Nanobody mutations against an alphaproteobacterial toxin, one mutant at a time

The target is a toxin from Alphaproteobacteria (the sequence may be one domain of it).

Target sequence: MPAPEKQRYRLTPKALGDLEEIWRYSAETWSSDQADIYIDELSHLFETIAVSPDMARERTEFTPPVRIHPHRSHLIVYTMERDEVIILRLLGGAQNWQAILSALD

Starting nanobody: QVQLVESGGGLVQAGGSLRLSCTASGRTLSVRYMAWFRQAPGKEREFLATVRWSSGSTYYMDSVKGRFTISRDKGKNTVYLQMDSLKPEDTAVYYCTAGFGMYSSNRYWGQGTQVTVSS

Co-folded model of the target and the binder:
């Protein structure tokens, strides 16, 4: 068993919904196997973010401030609470993500 | 928002075998790994084995390696624990757990299934 020495993370209900949409789009476009591979890739990325949350700068132009890390065609939007990374959204780069993030409160 | 239901526990003689099942329902796309733990009376909960959902990659603790086999059936959203060469010291409540990642607090637990191994 790997020891739980890494920092923890969680996905909000909205982020889980974003993940489901990403899976569905990927499965329809390529295959369910490729969709599963991409979701696992995102899971590994979230672990990396949890270890080094400062890898993306804090964006204070949003309220509350968020951090944004691009990955492939998506933006991983997250913040910190205590000692936990909170994955807030997984947005497409072509979406109006600035408007979506300005409505976060 | 993921429910886990274990089954397959029971009473078995030492040297015997049991197969545990754990079926996930609900928001199962967020389930990217599944694992088995057990807890014997008066002892701490012990991790046993894990399987990653998409790849099927497994990892086992030394105490059960070679005797227990974890596997999954993606079509049934089910993970199995095949337990062979059972010993009285394997007597415990066996728990299934699932989550998005090993270090994610988005984690779910079943209610457990009792396994009793008599000599």
């Amino acid at each position: 068993m790997p020891a739980p020495e890494k920092q923890r993370y969680r996905l909000t209900p909205k982020a889980l919904g974003d993940l489901e949409e990403i899976w569905r789009y990927s499965a329809e476009t390529w295959s369910s196997d490729q969709a599963d591979i991409y979701i696992d890739e995102l899971s590994h990325l979230f672990e990396t973010i949890a270890v080094s949350p400062d890898m993306a700068r804090e964006r204070t132009e949003f309220t509350p401030p968020v951090r944004i890390h691009p990955h492939r065609s998506h933006l991983i939007v997250y913040t910190m609470e205590r000692d936990e990374v909170i994955i807030l959204r997984l947005l497409g780069g072509a979406q109006n993500w600035q408007a979506i993030l300005s409505a976060l409160d | 928002q993921v429910q886990l239901v274990e089954s397959g526990g029971g009473l078995v003689q030492a040297g015997g075998s049991l197969r545990l099942s754990c079926t996930a329902s609900g928001r199962t796309l967020s389930v990217r790994y599944m694992a088995w733990f057990r807890q014997a009376p008066g002892k701490e909960r012990e991790f046993l084995a894990t399987v990653r959902w998409s790849s099927g990659s497994t990892y086992y603790m030394d105490s059960v390696k070679g005797r227990f086999t974890i596997s999954r059936d993606k079509g049934k959203n089910t993970v199995y624990l095949q337990m062979d060469s059972l010993k009285p010291e394997d007597t415990a409540v066996y728990y299934c757990t699932a989550g998005f990642g090993m270090y994610s607090s988005n984690r779910y637990w079943g209610q457990g299934t009792q396994v009793t191994v008599s000599s």

Everything below, structures and outcomes alike, is computed from predicted complexes and judged at the binding interface; nothing is measured.

1. The first mutant carries Arg27Asn in CDR1, Tyr59His in CDR2 and Tyr103Leu in CDR3 (numbering simply counts along each chain). In the starting nanobody, Arg27 packs against the target's Leu16 and Glu20 and forms a salt bridge with Glu20. Tyr59 touches the target's Met1, while Tyr103 pairs backbone to backbone with Tyr9 and packs on Glu47. Affinity annotation (Arg27Asn, Tyr59His, Tyr103Leu): a predicted decline from the starting design, which stays the current lead. The new side chains can't be placed reliably, so their contacts are unknown. One plausible factor is that asparagine has no charge to offer Glu20.

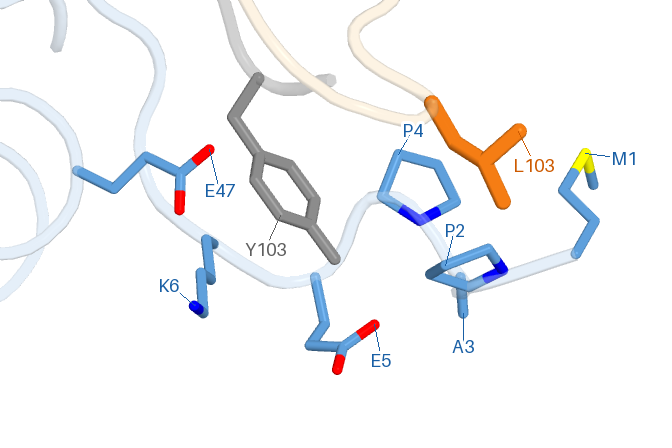
Close-up of Tyr103Leu laid onto the earlier design's pose, with the old side chain gray, the new one orange and target residues, including Met1, Pro4 and Glu47, blue. The close-ups each come from a single predicted structure, whose polar contacts are dashed; the description keeps to bonds found in a majority of the models.

2. The next mutant has two CDR3 mutations, Phe100Ser and Ser105Arg. Phe100 packs on the target's Tyr9, Leu11, Leu19, Ile39, Ser43 and Phe46, and its backbone hydrogen-bonds to Ser43. Ser105 pairs backbone to backbone with Tyr9 and hydrogen-bonds to Glu84. Together, Phe100Ser and Ser105Arg seem to diminish predicted affinity by a large margin, so the lead is unchanged. The model is too uncertain to show what replaces the old contacts. Serine is small and polar, so it probably can't fill the greasy space that phenylalanine occupies.

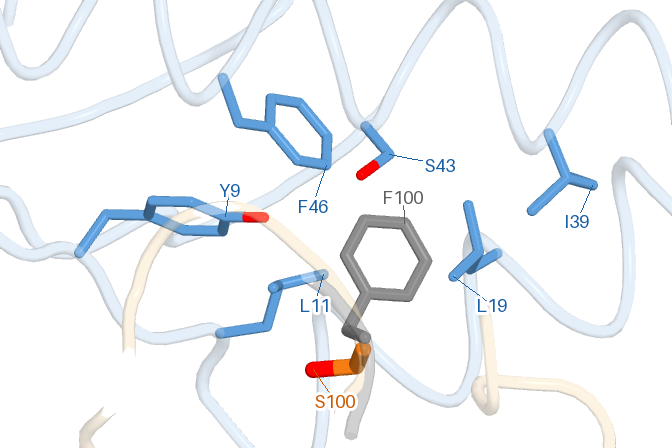
Close-up of Phe100Ser laid onto the earlier design's pose, near target residues Leu11, Leu19, Ile39 and Phe46.

3. This mutant combines Leu29Ser and Arg32Ile in CDR1 with Tyr103Met in CDR3. Leu29 packs on the target's Glu20 and Trp23. Arg32 has salt bridges with Asp36 and Asp40, a side-chain hydrogen bond to the backbone of Asp36, and packing on Ile39. Tyr103 has the contacts described in mutant 1. If the binder is given all three mutations, it will likely bind the target better, and it becomes the current lead. Ser29 keeps only Trp23, and Ile32 packs on Ile39 and Ser43. Met103 reaches Glu5, Arg8, Tyr9 and Glu47, with backbone pairing to Arg8 and Tyr9. Binder residues Arg52 and Lys74 gain salt bridges with Asp40 and Asp33, which may make up for the charge lost at position 32.

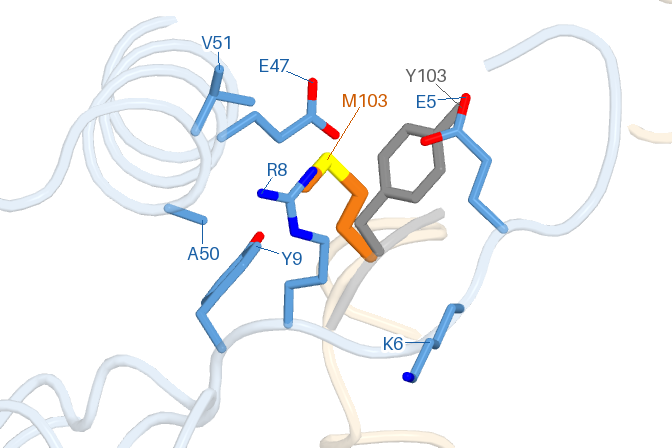
Close-up of Tyr103Met beside target residues Glu5, Arg8, Tyr9 and Glu47.

4. Phe100Thr and Met102Ile, both in CDR3, come next. In the current lead, Phe100 packs on the target's Tyr9, Leu11, Leu19, Ser43 and Phe46 and keeps its backbone bond to Ser43; Met102 packs on Met1 and Pro4. In this model, the pair renders the binder far less sticky toward the target, and the lead stands. No trustworthy arrangement emerges for either new residue. Threonine is much smaller than phenylalanine, so lost nonpolar contact is a reasonable suspect, although Met102Ile is not tested alone.

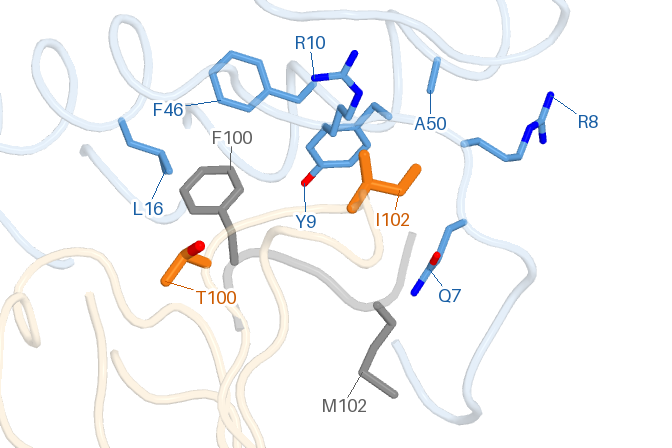
Close-up of Phe100Thr and Met102Ile laid onto the earlier design's pose, near target residues Tyr9, Leu16 and Phe46.

5. Here the mutations are Trp53Phe in CDR2 and Ser105Leu in CDR3. Trp53 has only marginal contact with the target's Asp36. Ser105 packs on Gln7 and pairs backbone to backbone with Tyr9. Affinity annotation (Trp53Phe, Ser105Leu): a large predicted decline from the current lead, which is retained. The contacts after mutation are unresolved. Since Trp53 does so little here, Ser105Leu looks the likelier culprit: leucine is bulkier than serine and can't hydrogen-bond through its side chain.

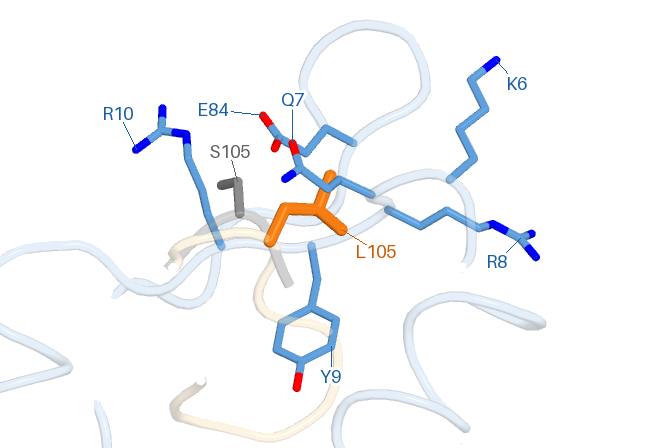
Close-up of Ser105Leu laid onto the earlier design's pose, near target residues Gln7, Tyr9 and Glu84.

6. This mutant pairs Ser29Tyr in CDR1 with Met102Ile in CDR3. Ser29 packs on the target's Trp23, and Met102 on Met1 and Pro4. Ser29Tyr with Met102Ile seems to enhance predicted affinity, and the double mutant becomes the current lead. Tyr29 packs on Leu19, Glu20 and Trp23, and its side chain hydrogen-bonds to the backbone of Leu16. Ile102 touches Met1, Pro2 and Pro4 and pairs backbone to backbone with Glu5. Binder Arg52 also picks up His44, while Arg27 loses its salt bridge with Glu20. The broader contact probably outweighs that loss, but the two mutations can't be separated.

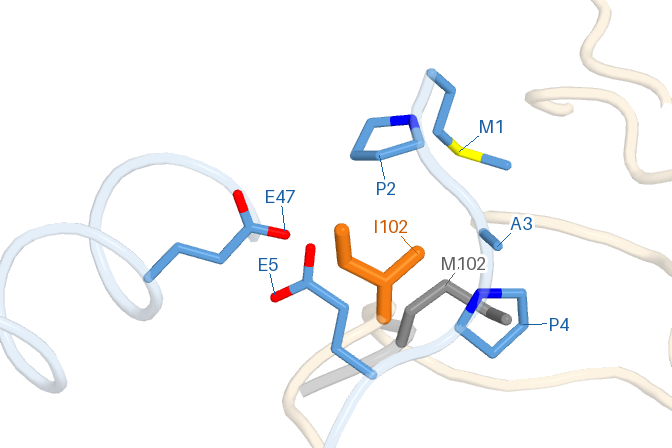
Close-up of Met102Ile beside target residues Met1, Pro2, Pro4 and Glu5.

7. Next are Ser30Leu in CDR1 and Asn106Gln in CDR3. Ser30 only grazes the target's Leu19. Asn106 packs on Arg10 and Leu11, with a side-chain hydrogen bond to the backbone of Leu11. If the binder is given both mutations, it will likely bind the target better; this is the new current lead. Leu30 and Gln106 both pack on Leu16, and the backbone of Ile102 gains a hydrogen bond to Glu47. Gln106 gives up the old Asn106 contacts, and Tyr29 loses its bond to Leu16. Leucine's nonpolar side chain is a natural match for Leu16, which may explain part of the gain.

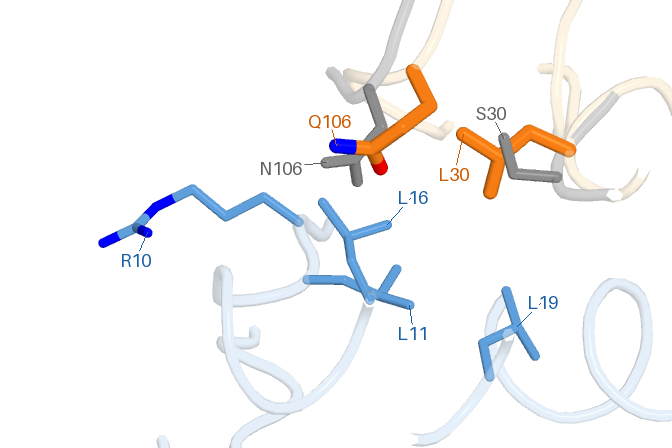
Close-up of Ser30Leu and Asn106Gln beside target residues Arg10, Leu11, Leu16 and Leu19.

8. Three mutations follow: Tyr29Asp in CDR1, plus Met103Tyr and Ser104Ala in CDR3. Tyr29 packs on the target's Leu19, Glu20 and Trp23. Met103 packs on Arg8, Tyr9, Glu47 and Val51 and pairs backbone to backbone with Arg8 and Tyr9; Ser104 packs on Tyr9. In this model, the triple mutant is much less sticky toward the target, so it isn't carried forward. None of the replacements settles into a dependable position. Aspartate would put a negative charge near Glu20, which is likely unfavorable, but the other two mutations may matter as much.

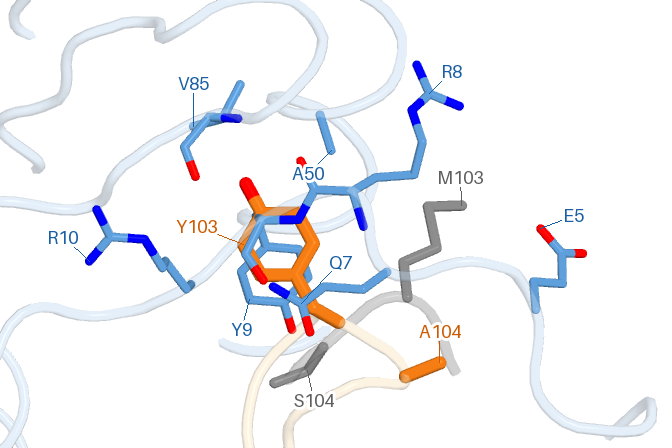
Close-up of Met103Tyr and Ser104Ala laid onto the earlier design's pose, near target residues Arg8, Tyr9 and Ala50.

9. Now Tyr29Ser in CDR1 joins Ile102Tyr in CDR3. Tyr29 has the same three partners as in mutant 8. Ile102 packs on the target's Met1, Pro2, Pro4 and Glu5, with backbone bonds to Glu5 and Glu47. Affinity annotation (Tyr29Ser, Ile102Tyr): a predicted improvement over the current lead, whose place it takes. Ser29 keeps Trp23, and Tyr102 keeps Met1 and the backbone bond to Glu47. Binder Tyr33 and Thr50 lose contact with Met1, and Phe100 with Tyr9. In return, Arg27 regains its salt bridge with Glu20 and Leu30 reaches Leu19. The restored charge pair may help offset the losses.

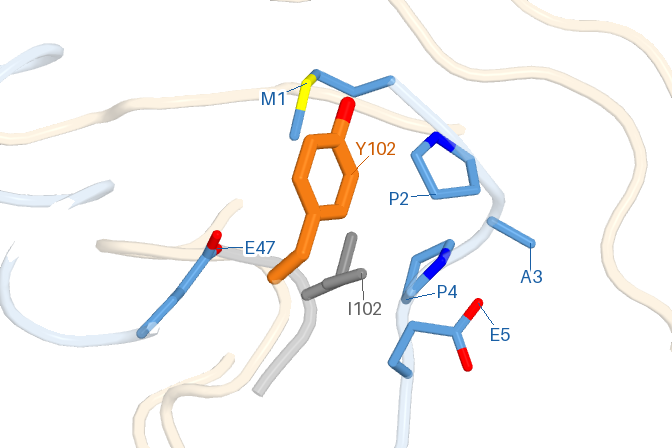
Close-up of Ile102Tyr beside target residues Met1, Pro2, Pro4 and Glu47.

10. Phe100Thr and Gln106Asn are both in CDR3. Phe100 now packs on the target's Leu16 and keeps its backbone bond to Ser43. Gln106 packs on Arg10 and Leu11 and hydrogen-bonds through its side chain to the backbone of Leu11. Phe100Thr plus Gln106Asn seems to diminish predicted affinity severely, leaving the lead in place. Thr100 hardly reaches Ser43 and Asn106 has no stable partner. Nearby, Met103 loses Val51, and Ser105 loses its side-chain bonds to Glu84 and the backbone of Tyr9. Both new side chains are shorter, which fits the shrinking contact.

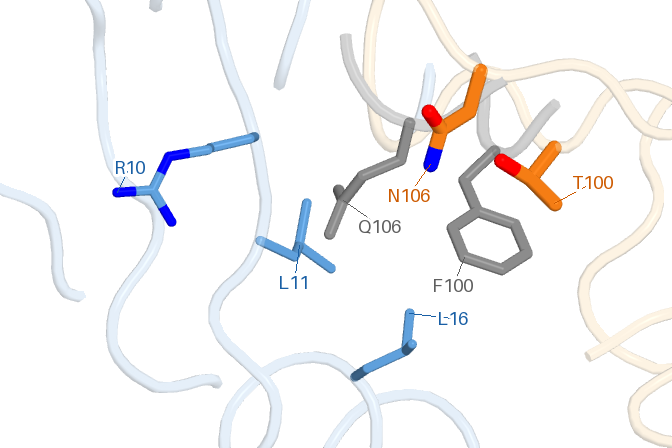
Close-up of Phe100Thr and Gln106Asn beside target residues Arg10, Leu11 and Leu16.

11. This mutant has Thr50Met in CDR2 and Met103Tyr in CDR3. Thr50 makes slight contact with the target's Pro2. Met103 packs on Glu5, Tyr9, Glu47 and Val51 and pairs backbone to backbone with Tyr9. If the binder is given these two mutations, it will likely bind the target far worse, so the lead holds. The new contacts can't be read with confidence. The starting nanobody already has tyrosine at 103, so the residue isn't impossible there, and the contacts don't explain the size of the drop.

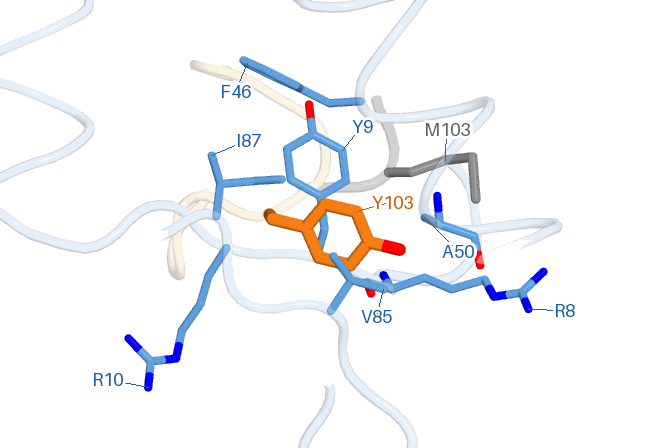
Close-up of Met103Tyr laid onto the earlier design's pose, near target residues Tyr9, Phe46 and Ala50.

12. Two CDR3 mutations, Gly101Ile and Met103Phe, are made together. Gly101 lightly touches the target's Tyr9, Ser43 and Glu47; Met103 has the contacts given in mutant 11. In this model, they render the binder far less sticky toward the target, and the lead is kept. Ile101 packs on Leu19, Ile39, Leu42, Ser43 and Phe46, with a backbone bond to Tyr9, while Phe103 keeps only a backbone bond to Gln7. The whole binder shifts, and Arg52 and Ile32 lose packing on Asp40. Isoleucine is far bulkier than glycine and may force that shift.

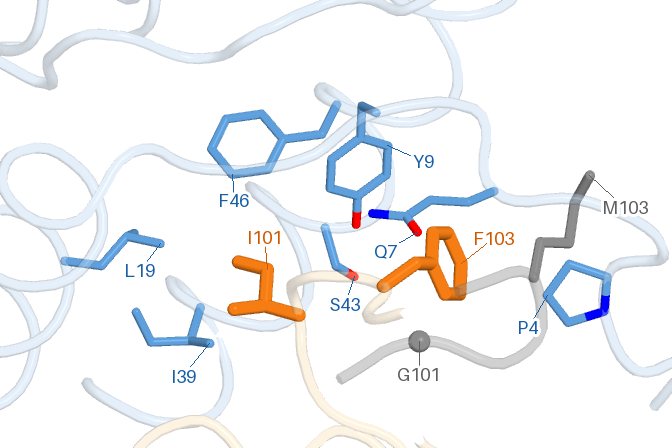
Close-up of Gly101Ile and Met103Phe with the old binder laid onto the new pose, near target residues Gln7, Leu19, Ile39 and Phe46.

13. Leu30Tyr in CDR1 is combined with Tyr59Phe in CDR2. Leu30 packs on the target's Leu16, Leu19 and Glu20, and Tyr59 on Met1 and Pro2. Affinity annotation (Leu30Tyr, Tyr59Phe): a predicted decline from the current lead, which remains. Tyr30 touches the same three residues, and Phe59 keeps Met1 only. Arg52 loses its packing on Asp40 and His44. Ser105 loses its side-chain bond to the backbone of Tyr9, though Ser104 gains one. The direct contacts barely change, so they offer no clear reason.

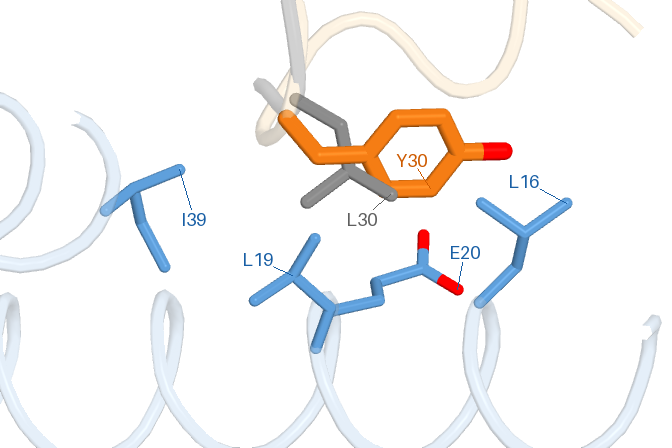
Close-up of Leu30Tyr beside target residues Leu16, Leu19 and Glu20.

14. Arg52His in CDR2 comes with Ser104Ala in CDR3. Arg52 packs on the target's Asp40 and His44, forming a salt bridge with the first and a hydrogen bond with the second. Ser104 packs on Tyr9. Arg52His with Ser104Ala seems to diminish predicted affinity sharply, and the lead doesn't change. His52 hydrogen-bonds to Asp40 and packs on Met1, while Ala104 still packs on Tyr9. Ser54 loses Asp40, and Leu30 loses Leu16. Histidine is usually uncharged near neutral pH, so it is probably a weaker partner for Asp40 than arginine.

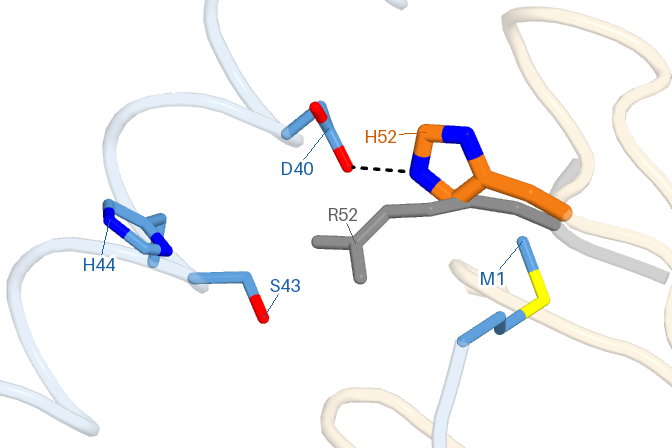
Close-up of Arg52His beside target residues Met1, Asp40 and His44.

15. The mutations here are Ser54Lys and Tyr59Met in CDR2 and Arg107Tyr in CDR3. Ser54 packs on the target's Asp36 and Asp40 and hydrogen-bonds to Asp40. Tyr59 packs on Met1 and Pro2, and Arg107 skims Pro4. If the binder is given all three, it will likely bind the target much worse, so they are dropped. Lys54 forms a salt bridge with Asp33 and packs on Asp33, Asp36 and Ile37. Tyr107 packs on Pro2, but Met59 has no lasting contact. The new charge pair apparently doesn't repay the lost contacts with Asp40, Met1 or both.

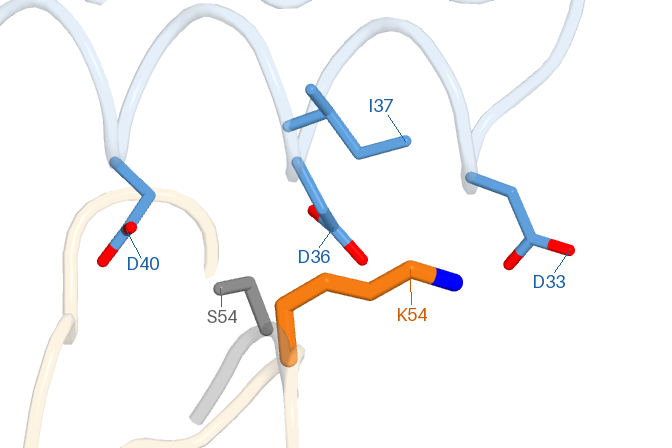
Close-up of Ser54Lys beside target residues Asp33, Asp36, Ile37 and Asp40.

16. The mutant here carries neighboring CDR1 mutations, Ser29Leu and Leu30Pro. Ser29 packs on the target's Trp23, and Leu30 on Leu16, Leu19 and Glu20. In this model, the pair renders the binder far less sticky toward the target, and the lead survives. The altered loop has no dependable placement. Proline is rigid and may disturb the loop's shape, though Ser29Leu isn't tested separately.

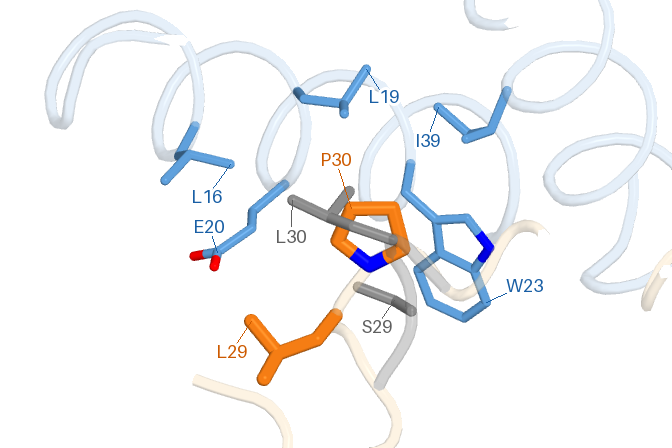
Close-up of Ser29Leu and Leu30Pro laid beside target residues Leu16, Leu19, Glu20 and Trp23.

The best design overall is therefore mutant 9, predicted to bind far better than the starting nanobody. It differs by Leu29Ser, Ser30Leu, Arg32Ile, Met102Tyr, Tyr103Met and Asn106Gln.

Final sequence: QVQLVESGGGLVQAGGSLRLSCTASGRTSLVIYMAWFRQAPGKEREFLATVRWSSGSTYYMDSVKGRFTISRDKGKNTVYLQMDSLKPEDTAVYYCTAGFGYMSSQRYWGQGTQVTVSS

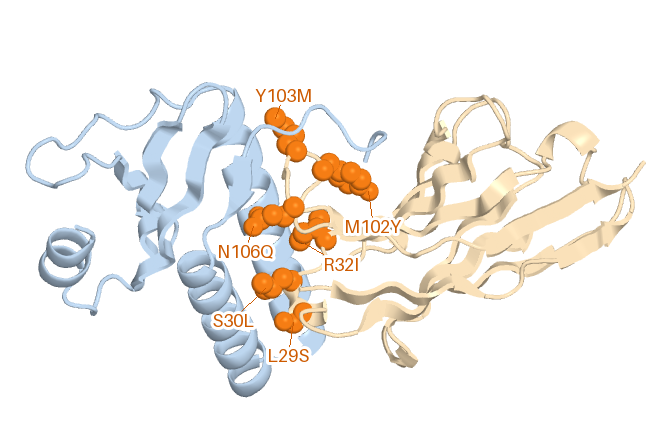
The whole final complex, with the target pale blue, the binder pale orange and the side chains that differ from the start shown as orange spheres.

What does this target want from a binder? The predictions favor a large aromatic residue at position 100: serine and threonine there always accompany a large decline, though never alone. At 103, methionine sits in the best design, and mutants replacing it with tyrosine or phenylalanine do far worse, always with other changes. Position 102 is more tolerant, with isoleucine and tyrosine both appearing in improved designs.

In CDR1, leucine at 30 suits the target's Leu16 and Leu19; tyrosine and especially proline come with declines. Position 29 accepts serine or tyrosine, while aspartate and leucine appear only in poor combinations. Isoleucine at 32 works alongside positive charge elsewhere.

That charge matters because the target presents Glu20, Asp33, Asp36 and Asp40. Arg27, Arg52 and Lys74 answer them in the final model, so keeping them is sensible, but Ser54Lys warns that adding more positive charge isn't automatically useful.

Small serine at 105 is best left alone, since arginine and leucine both accompany large drops. Glutamine at 106 and tyrosine at 59 also look worth keeping, with less certainty because their replacements are never isolated. Finally, avoid bulk at Gly101, where isoleucine coincides with a shifted pose.